Q: The target is the STAS/SEC14 domain-containing protein from Rufibacter, and the binder is a minibinder of 75 residues.
Target sequence: MMESQGMDPQGMEVLASSDSYVLECSSQHGLGRLTFRKKPSAMEYQAAISHFCDQVLKRGFRLMLFNNLEAGLISQDEKDWSRFYIENLLPNCSLRKMASVVGGNALQRMIISDMHQQGKHPYRLECFASEQEALAWLLA
Starting binder: NEEARRENAEAFRELFRFFMRVQEKVRNGEISLDEALELVEKEAEKEKGIPKEILEAFLSFARRFLEKDDRRLRQ

The two are predicted to dock like this:
Amino acid sequence: MMESQGMDPQGMEVLASSDSYVLECSSQHGLGRLTFRKKPSAMEYQAAISHFCDQVLKRGFRLMLFNNLEAGLISQDEKDWSRFYIENLLPNCSLRKMASVVGGNALQRMIISDMHQQGKHPYRLECFASEQEALAWLLA
Amino acid sequence: NEEARRENAEAFRELFRFFMRVQEKVRNGEISLDEALELVEKEAEKEKGIPKEILEAFLSFARRFLEKDDRRLRQ
Repeated sequence: MMESQGMDPQGMEVLASSDSYVLECSSQHGLGRLTFRKKPSAMEYQAAISHFCDQVLKRGFRLMLFNNLEAGLISQDEKDWSRFYIENLLPNCSLRKMASVVGGNALQRMIISDMHQQGKHPYRLECFASEQEALAWLLA
Repeated sequence: NEEARRENAEAFRELFRFFMRVQEKVRNGEISLDEALELVEKEAEKEKGIPKEILEAFLSFARRFLEKDDRRLRQ
């Protein structure tokens, strides 16, 4: 079985694209990637997260990647919203790892780190300063 | 067992989608906070497959966010 075409990180297939985000996948790796193009409104953030989770359930992704480098500071309300939704929805699927890429904002990193300390889900959650580091961890 | 967990996830997904539609109506001023809370509570009562602990957490969560949506509309 040849996997060379699916090993390229740039080989992601676009599932949805808008002004605020792009949702992509690699079927070969079972990987979904949500990338924010700019700081989303609360409604745009919730819609993007909801759409990503729908695709995880539909396609059976084992790996999720959130690229928040262009998202700006995501409010605690939006983080609480997504945490509640994800933690009650995704433990009942095939998900194994979830990676979040945040900029150099130490506070935002700390808030995202707290998500993986809840301990009630079968998947691992980690934060990274770059997408390259996140992908290396997801694909290991 | 996995079938029960899958059924619970689908029921939760449907309930949460209903909540998101109610959220949108509050944001748009189509319904009052009190109407929204009543709608969500009634829909939650219809869900027989969701464990009571999760349902109670959902209702507490929904109230918190609907109240925030209402405040944003009023400012």
Every structure and every ranking discussed here is the output of a structure prediction model, not a laboratory measurement. The first mutant is R5Q, near the start of the binder's helix 1. How does it compare with the starting design?

A: R5Q ranks lower, so the starting design remains the best design so far. In that design the binder's R5 lies against target N92. The mutant's interface isn't predicted reliably enough to say where Q5 goes. Glutamine is shorter than arginine and uncharged, so a weaker hold at this edge of the interface is a plausible reason.

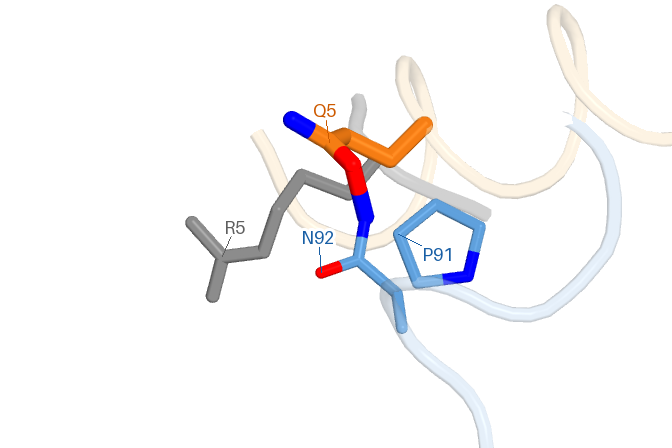
R5Q beside target residues P91 and N92, with the old side chain in gray, the new one in orange and the target in blue. These views use one predicted model apiece and draw its polar contacts as dashes; only those that persist from model to model count as bonds in the text.

Q: Next is the double mutant R17K/F65M, with one edit in helix 1 and one in helix 3.

A: This pair also ranks lower, and neither edit is kept. Before the change, binder R17 forms a salt bridge with target D54, while binder F65 packs against target D77 and W81. The new contacts can't be read with confidence. Lysine keeps the positive charge, whereas methionine gives up an aromatic ring next to a tryptophan. That loss may matter, but the two edits were made together and the blame can't be divided.

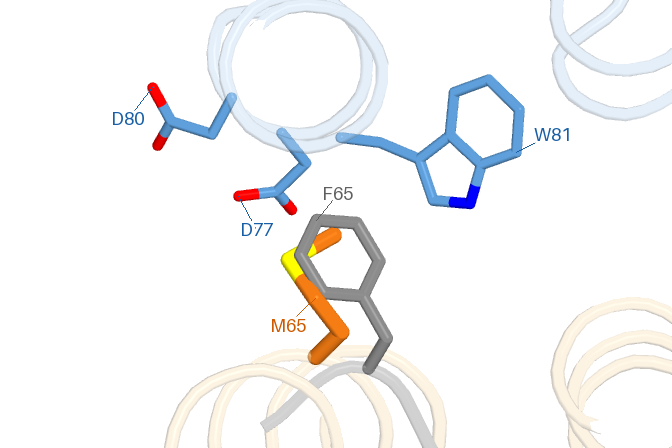
F65M beside target residues D77, D80 and W81.

Q: Q23N is a single edit in the second half of helix 1. What happens there?

A: The mutant ranks lower, and the starting design still leads. Binder Q23 makes only glancing contact with target Q46 and W81 to begin with. Asparagine carries the same amide group on a shorter side chain, so it probably reaches the target less well. The model doesn't settle on a dependable interface for N23, so this stays a guess.

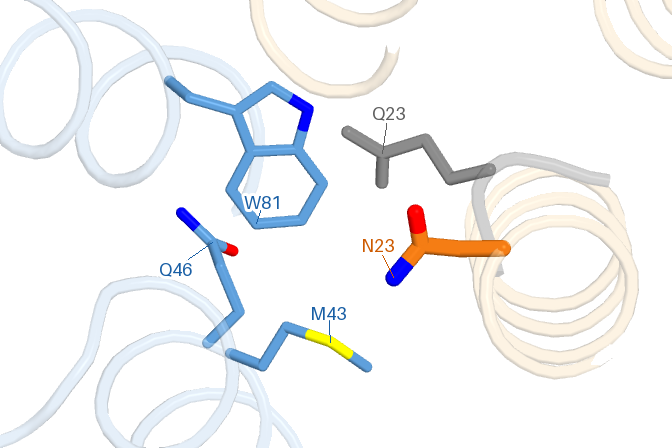
Q23N beside target residues M43, Q46 and W81.

Q: R5S/R64K changes helix 1 and helix 3 together. Where does it land?

A: It lands below the best design so far and is dropped. Binder R5 rests on target N92. Binder R64 has salt bridges with target D77 and D80 and also packs on D80. Serine is small and uncharged, so it probably can't replace R5's reach. Lysine at 64 keeps the charge, yet its contacts are not modelled confidently, and the pair doesn't show which edit costs more.

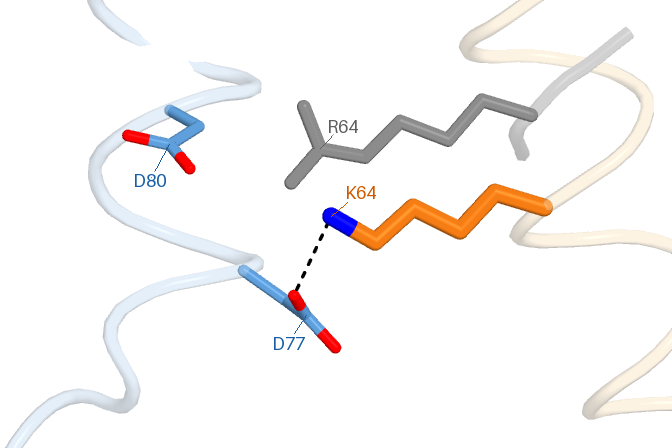
R64K beside target residues D77 and D80.

Q: F61Y adds one hydroxyl group to a phenylalanine in helix 3. Is that tolerated?

A: Not according to the prediction: F61Y ranks lower, and F61 stays. This binder phenylalanine packs on target W81 and F84, two aromatic residues. Tyrosine keeps the ring but adds a polar group, which may be costly in such greasy surroundings. The mutant's own contacts are too uncertain to test that idea.

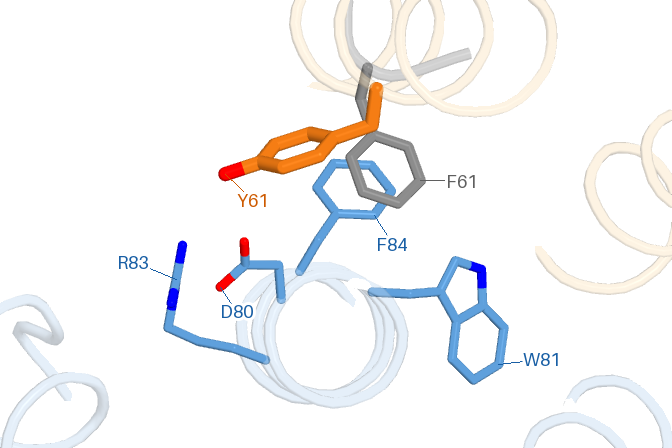
F61Y beside target residues D80, W81, R83 and F84.

Q: F16M replaces an aromatic ring in the middle of helix 1 with a flexible, unbranched side chain. How does it rank?

A: F16M ranks higher and becomes the best design so far, so M16 is carried forward. Binder F16 packs on target W81, F84 and Y85, and M16 packs on the same three. The contact list therefore doesn't explain the gain. One possibility is that methionine, being more flexible, fits better among the target's rings.

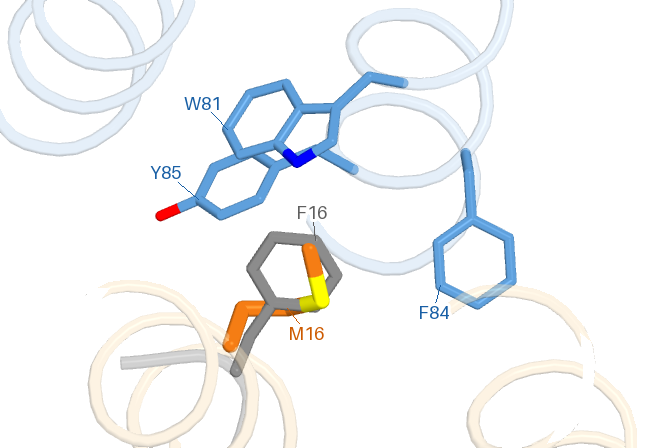
F16M beside target residues W81, F84 and Y85.

Q: With M16 in place, R13I swaps a charged side chain in helix 1 for a greasy one.

A: This mutant ranks higher again, and I13 joins M16 in the best design so far. Binder R13 had a salt bridge with target D54 and packed on L89. I13 gives up the salt bridge but packs on target D54, L57 and L89, and the neighbouring binder residue A9 now touches L57 too. A hydrophobic side chain probably suits the two leucines better than a charged one does.

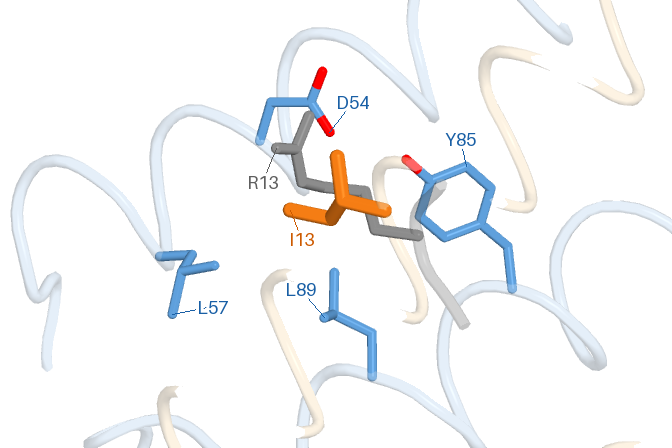
R13I beside target residues D54, L57, Y85 and L89.

Q: F61A returns to helix 3 and cuts the phenylalanine down to a methyl group.

A: F61A ranks far lower, so F61 is kept. The phenylalanine packs on target W81 and F84, while A61 reaches only F84. Binder R64 also loses its salt bridges with target D77 and D80. Some contacts appear elsewhere, including a hydrogen bond from binder Q23 to target W81, but they don't make up the difference. The likeliest reason is the loss of a large hydrophobic surface beside the tryptophan.

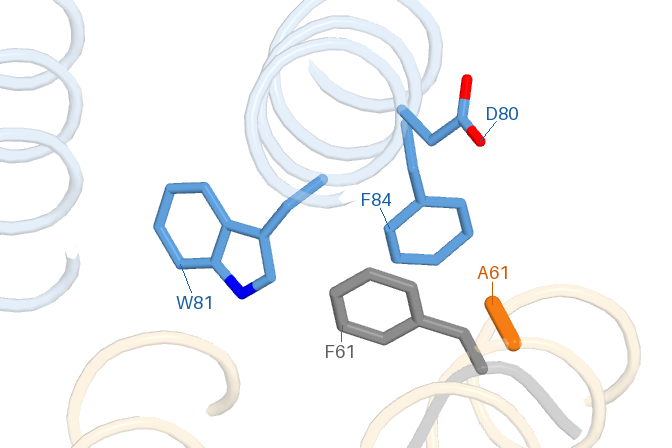
F61A beside target residues D80, W81 and F84.

Q: F12S/I13L alters two adjacent positions in helix 1.

A: The double mutant falls far below the best design so far, and both edits are discarded. Binder F12 packs on target F84, Y85, N88 and L89, and I13 on D54, L57 and L89. No trustworthy interface is predicted for the mutant. Swapping a large ring for small, polar serine looks like the harsher change, since leucine is still hydrophobic, but the prediction doesn't separate the two.

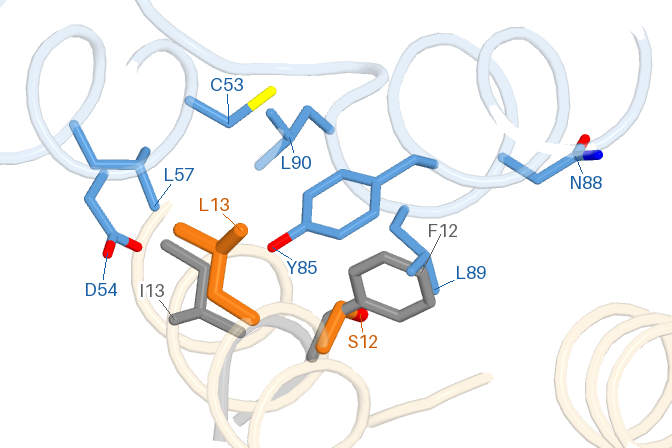
F12S and I13L beside target residues C53, D54, L57, Y85, N88, L89 and L90.

Q: F65Y puts a hydroxyl group on another helix 3 phenylalanine. What does it do?

A: It ranks lower, and F65 stays. That is notable because Y65 still packs on target D77 and W81, and its side chain adds hydrogen bonds to the backbone of both. Elsewhere, binder M16 loses its contact with target F84, and binder R17 comes close to target K58, which has the same charge. Those side effects may outweigh the new hydrogen bonds, though the contacts alone don't prove it.

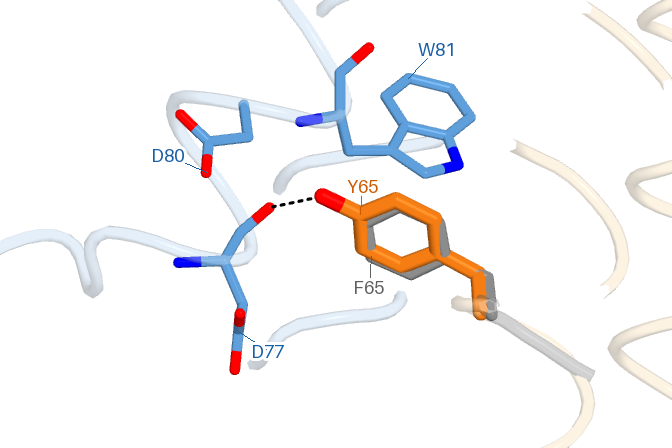
F65Y beside target residues D77, D80 and W81.

Q: R27W/F61W places a tryptophan in each of two helices.

A: The pair ranks far lower, and neither tryptophan is carried forward. Binder R27 had packed on target M43 and hydrogen-bonded to Q46, whereas W27 finds no lasting partner on the target. W61 still packs on W81 and F84, as F61 did, but binder R64 loses its salt bridge with target D77. Trading a charged, polar side chain at 27 for a bulky hydrophobic one may be part of the problem, although the larger ring at 61 could contribute as well.

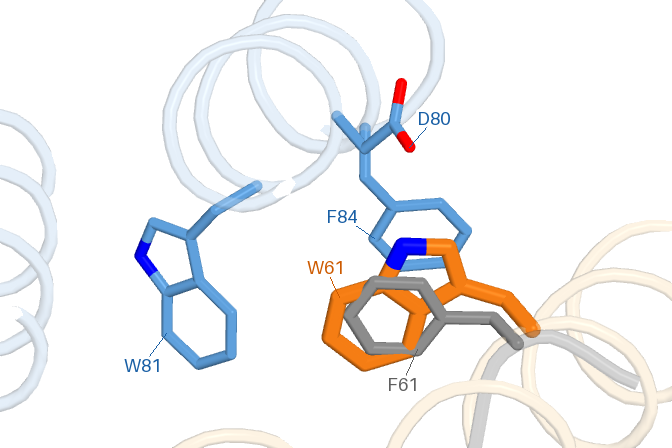
F61W beside target residues D80, W81 and F84.

Q: R27K/N28S makes two milder changes at the end of helix 1.

A: Mild or not, this mutant ranks far lower, and the best design so far is unchanged. K27 keeps only a slight touch on target M43 and loses the hydrogen bond that R27 had with Q46. Binder residue 28 has no steady contact with the target either before or after. Lysine's simpler end group may be a poorer partner for Q46, but so large a drop isn't explained by these contacts, and the effect of N28S can't be separated out.

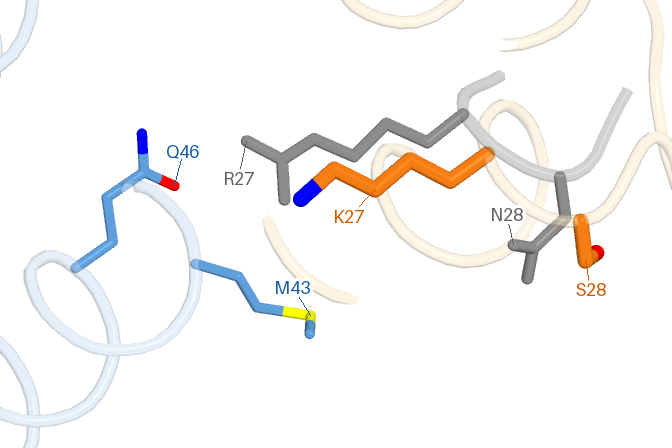
R27K and N28S beside target residues M43 and Q46.

Q: M20F brings an aromatic ring into helix 1, the reverse of the change at 16.

A: M20F ranks far lower, so M20 remains. Binder M20 packs on target S50 and W81, but F20 sits against M43 and Q46 instead. Binder Q23 gains a hydrogen bond to W81 and E24 packs on M43, without rescuing the design. The stiff, bulky ring probably doesn't fit where the slimmer methionine does.

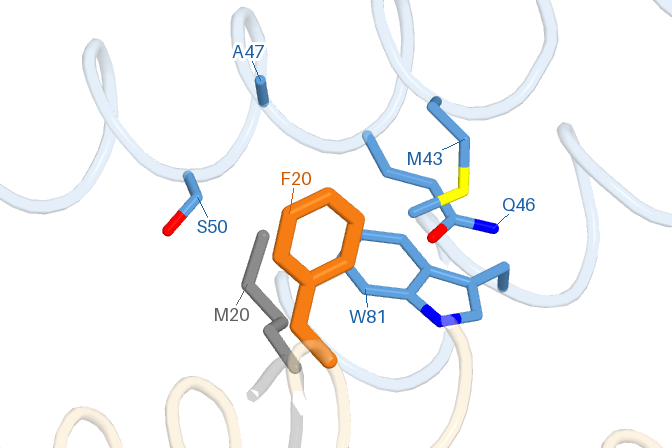
M20F beside target residues M43, Q46, A47, S50 and W81.

Q: G49A/R64Y combines a loop edit with one in helix 3.

A: This mutant ranks higher and becomes the best design so far, carrying A49 and Y64 along with M16 and I13. Binder R64 had salt bridges with target D77 and D80. Y64 gives those up, but packs on D77 and hydrogen-bonds to it. Binder N8 now packs on target N92, and Q23 hydrogen-bonds to W81. Tyrosine can offer both a ring and a polar group here, which may be the benefit. Residue 49 has no steady target contact in either version, yet its share in the gain remains unknown because the edits came together.

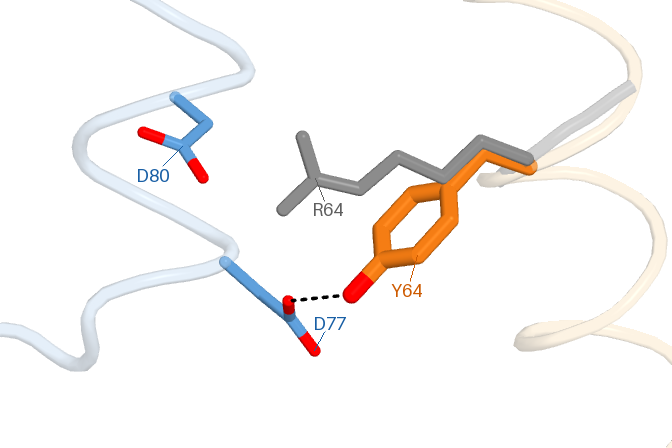
R64Y beside target residues D77 and D80.

Q: R5K goes back to the first position discussed, now in the improved design.

A: R5K ranks about level with the best design so far, so it isn't adopted. K5 packs on target N92 just as R5 does. Both side chains are long and positively charged, which probably explains why the swap changes so little.

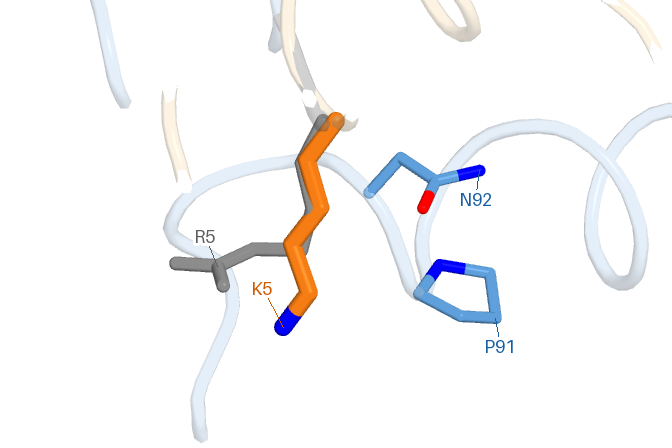
R5K beside target residues P91 and N92.

Q: R5K/R27K joins that edit to a lysine at 27.

A: Again there is no real difference in rank, and the best design so far keeps both arginines. K5 still packs on target N92. K27 loses R27's contacts with M43 and Q46, yet the ranking hardly moves. Those contacts may therefore matter less in this version of the binder, and R27K alone is an unsafe explanation for the large drop seen with R27K/N28S.

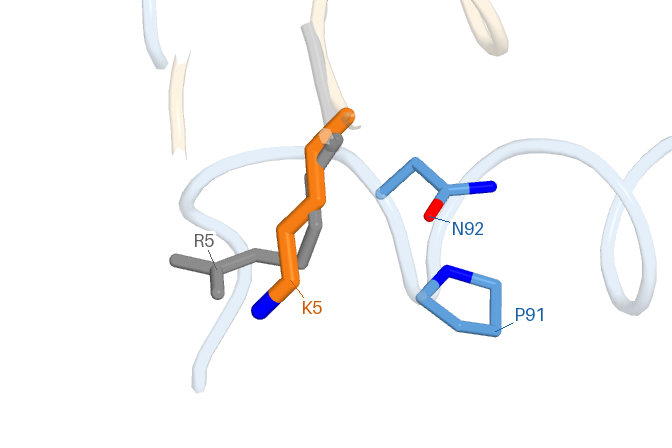
R5K beside target residues P91 and N92.

Q: Which design comes out on top, and what does it look like?

A: The best overall is the design with F16M, R13I, G49A and R64Y. It ranks far higher than the starting design, and its interface is predicted with confidence.
Final binder: NEEARRENAEAFIELMRFFMRVQEKVRNGEISLDEALELVEKEAEKEKAIPKEILEAFLSFARYFLEKDDRRLRQ

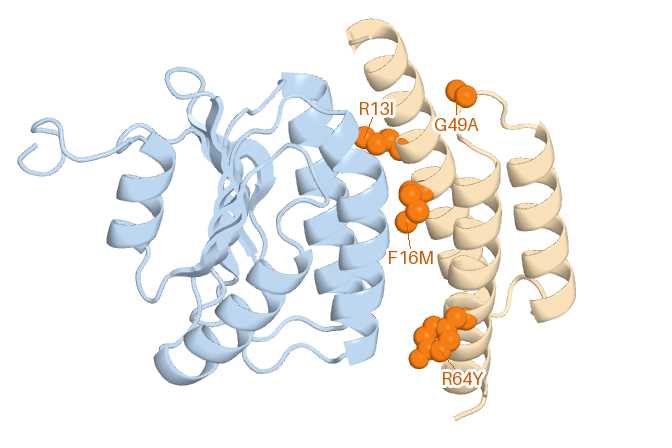
The whole final complex, with the target in pale blue, the binder in pale orange and the side chains that differ from the start as orange spheres.

Q: What does this target want from a binder?

A: The predictions favor a hydrophobic core on two helices, facing target W81, F84, Y85, L57 and L89. In helix 3, F61 and F65 should stay phenylalanine: a hydroxyl lowers the rank at either position, and shrinking F61 to alanine lowers it greatly. Tryptophan at 61 and methionine at 65 appear only in losing pairs, so the case against them is weaker. F12 probably needs its large ring too, though it was changed only alongside I13.

In helix 1, methionine is favored at both 16 and 20, and a phenylalanine at 20 is best avoided. Position 13 favors isoleucine over arginine, next to the target's leucines.

Around that core, charge and polarity have their place. R17 pairs with target D54 and K68 with D77, though lysine at 17 was tried only in a pair and K68 was never changed. Tyrosine at 64 looks good near D77, with the doubt that G49A came with it. Position 5 accepts arginine or lysine beside N92, while the shorter, uncharged glutamine ranks lower. Q23 is better left long than cut to asparagine. At 27, arginine is the safe choice and lysine may be acceptable, while tryptophan is a risk.

A new hydrogen bond is not enough by itself: F65Y gains them and still ranks lower. The predictions favor keeping the hydrophobic packing intact first, then adding polar contacts around its edge.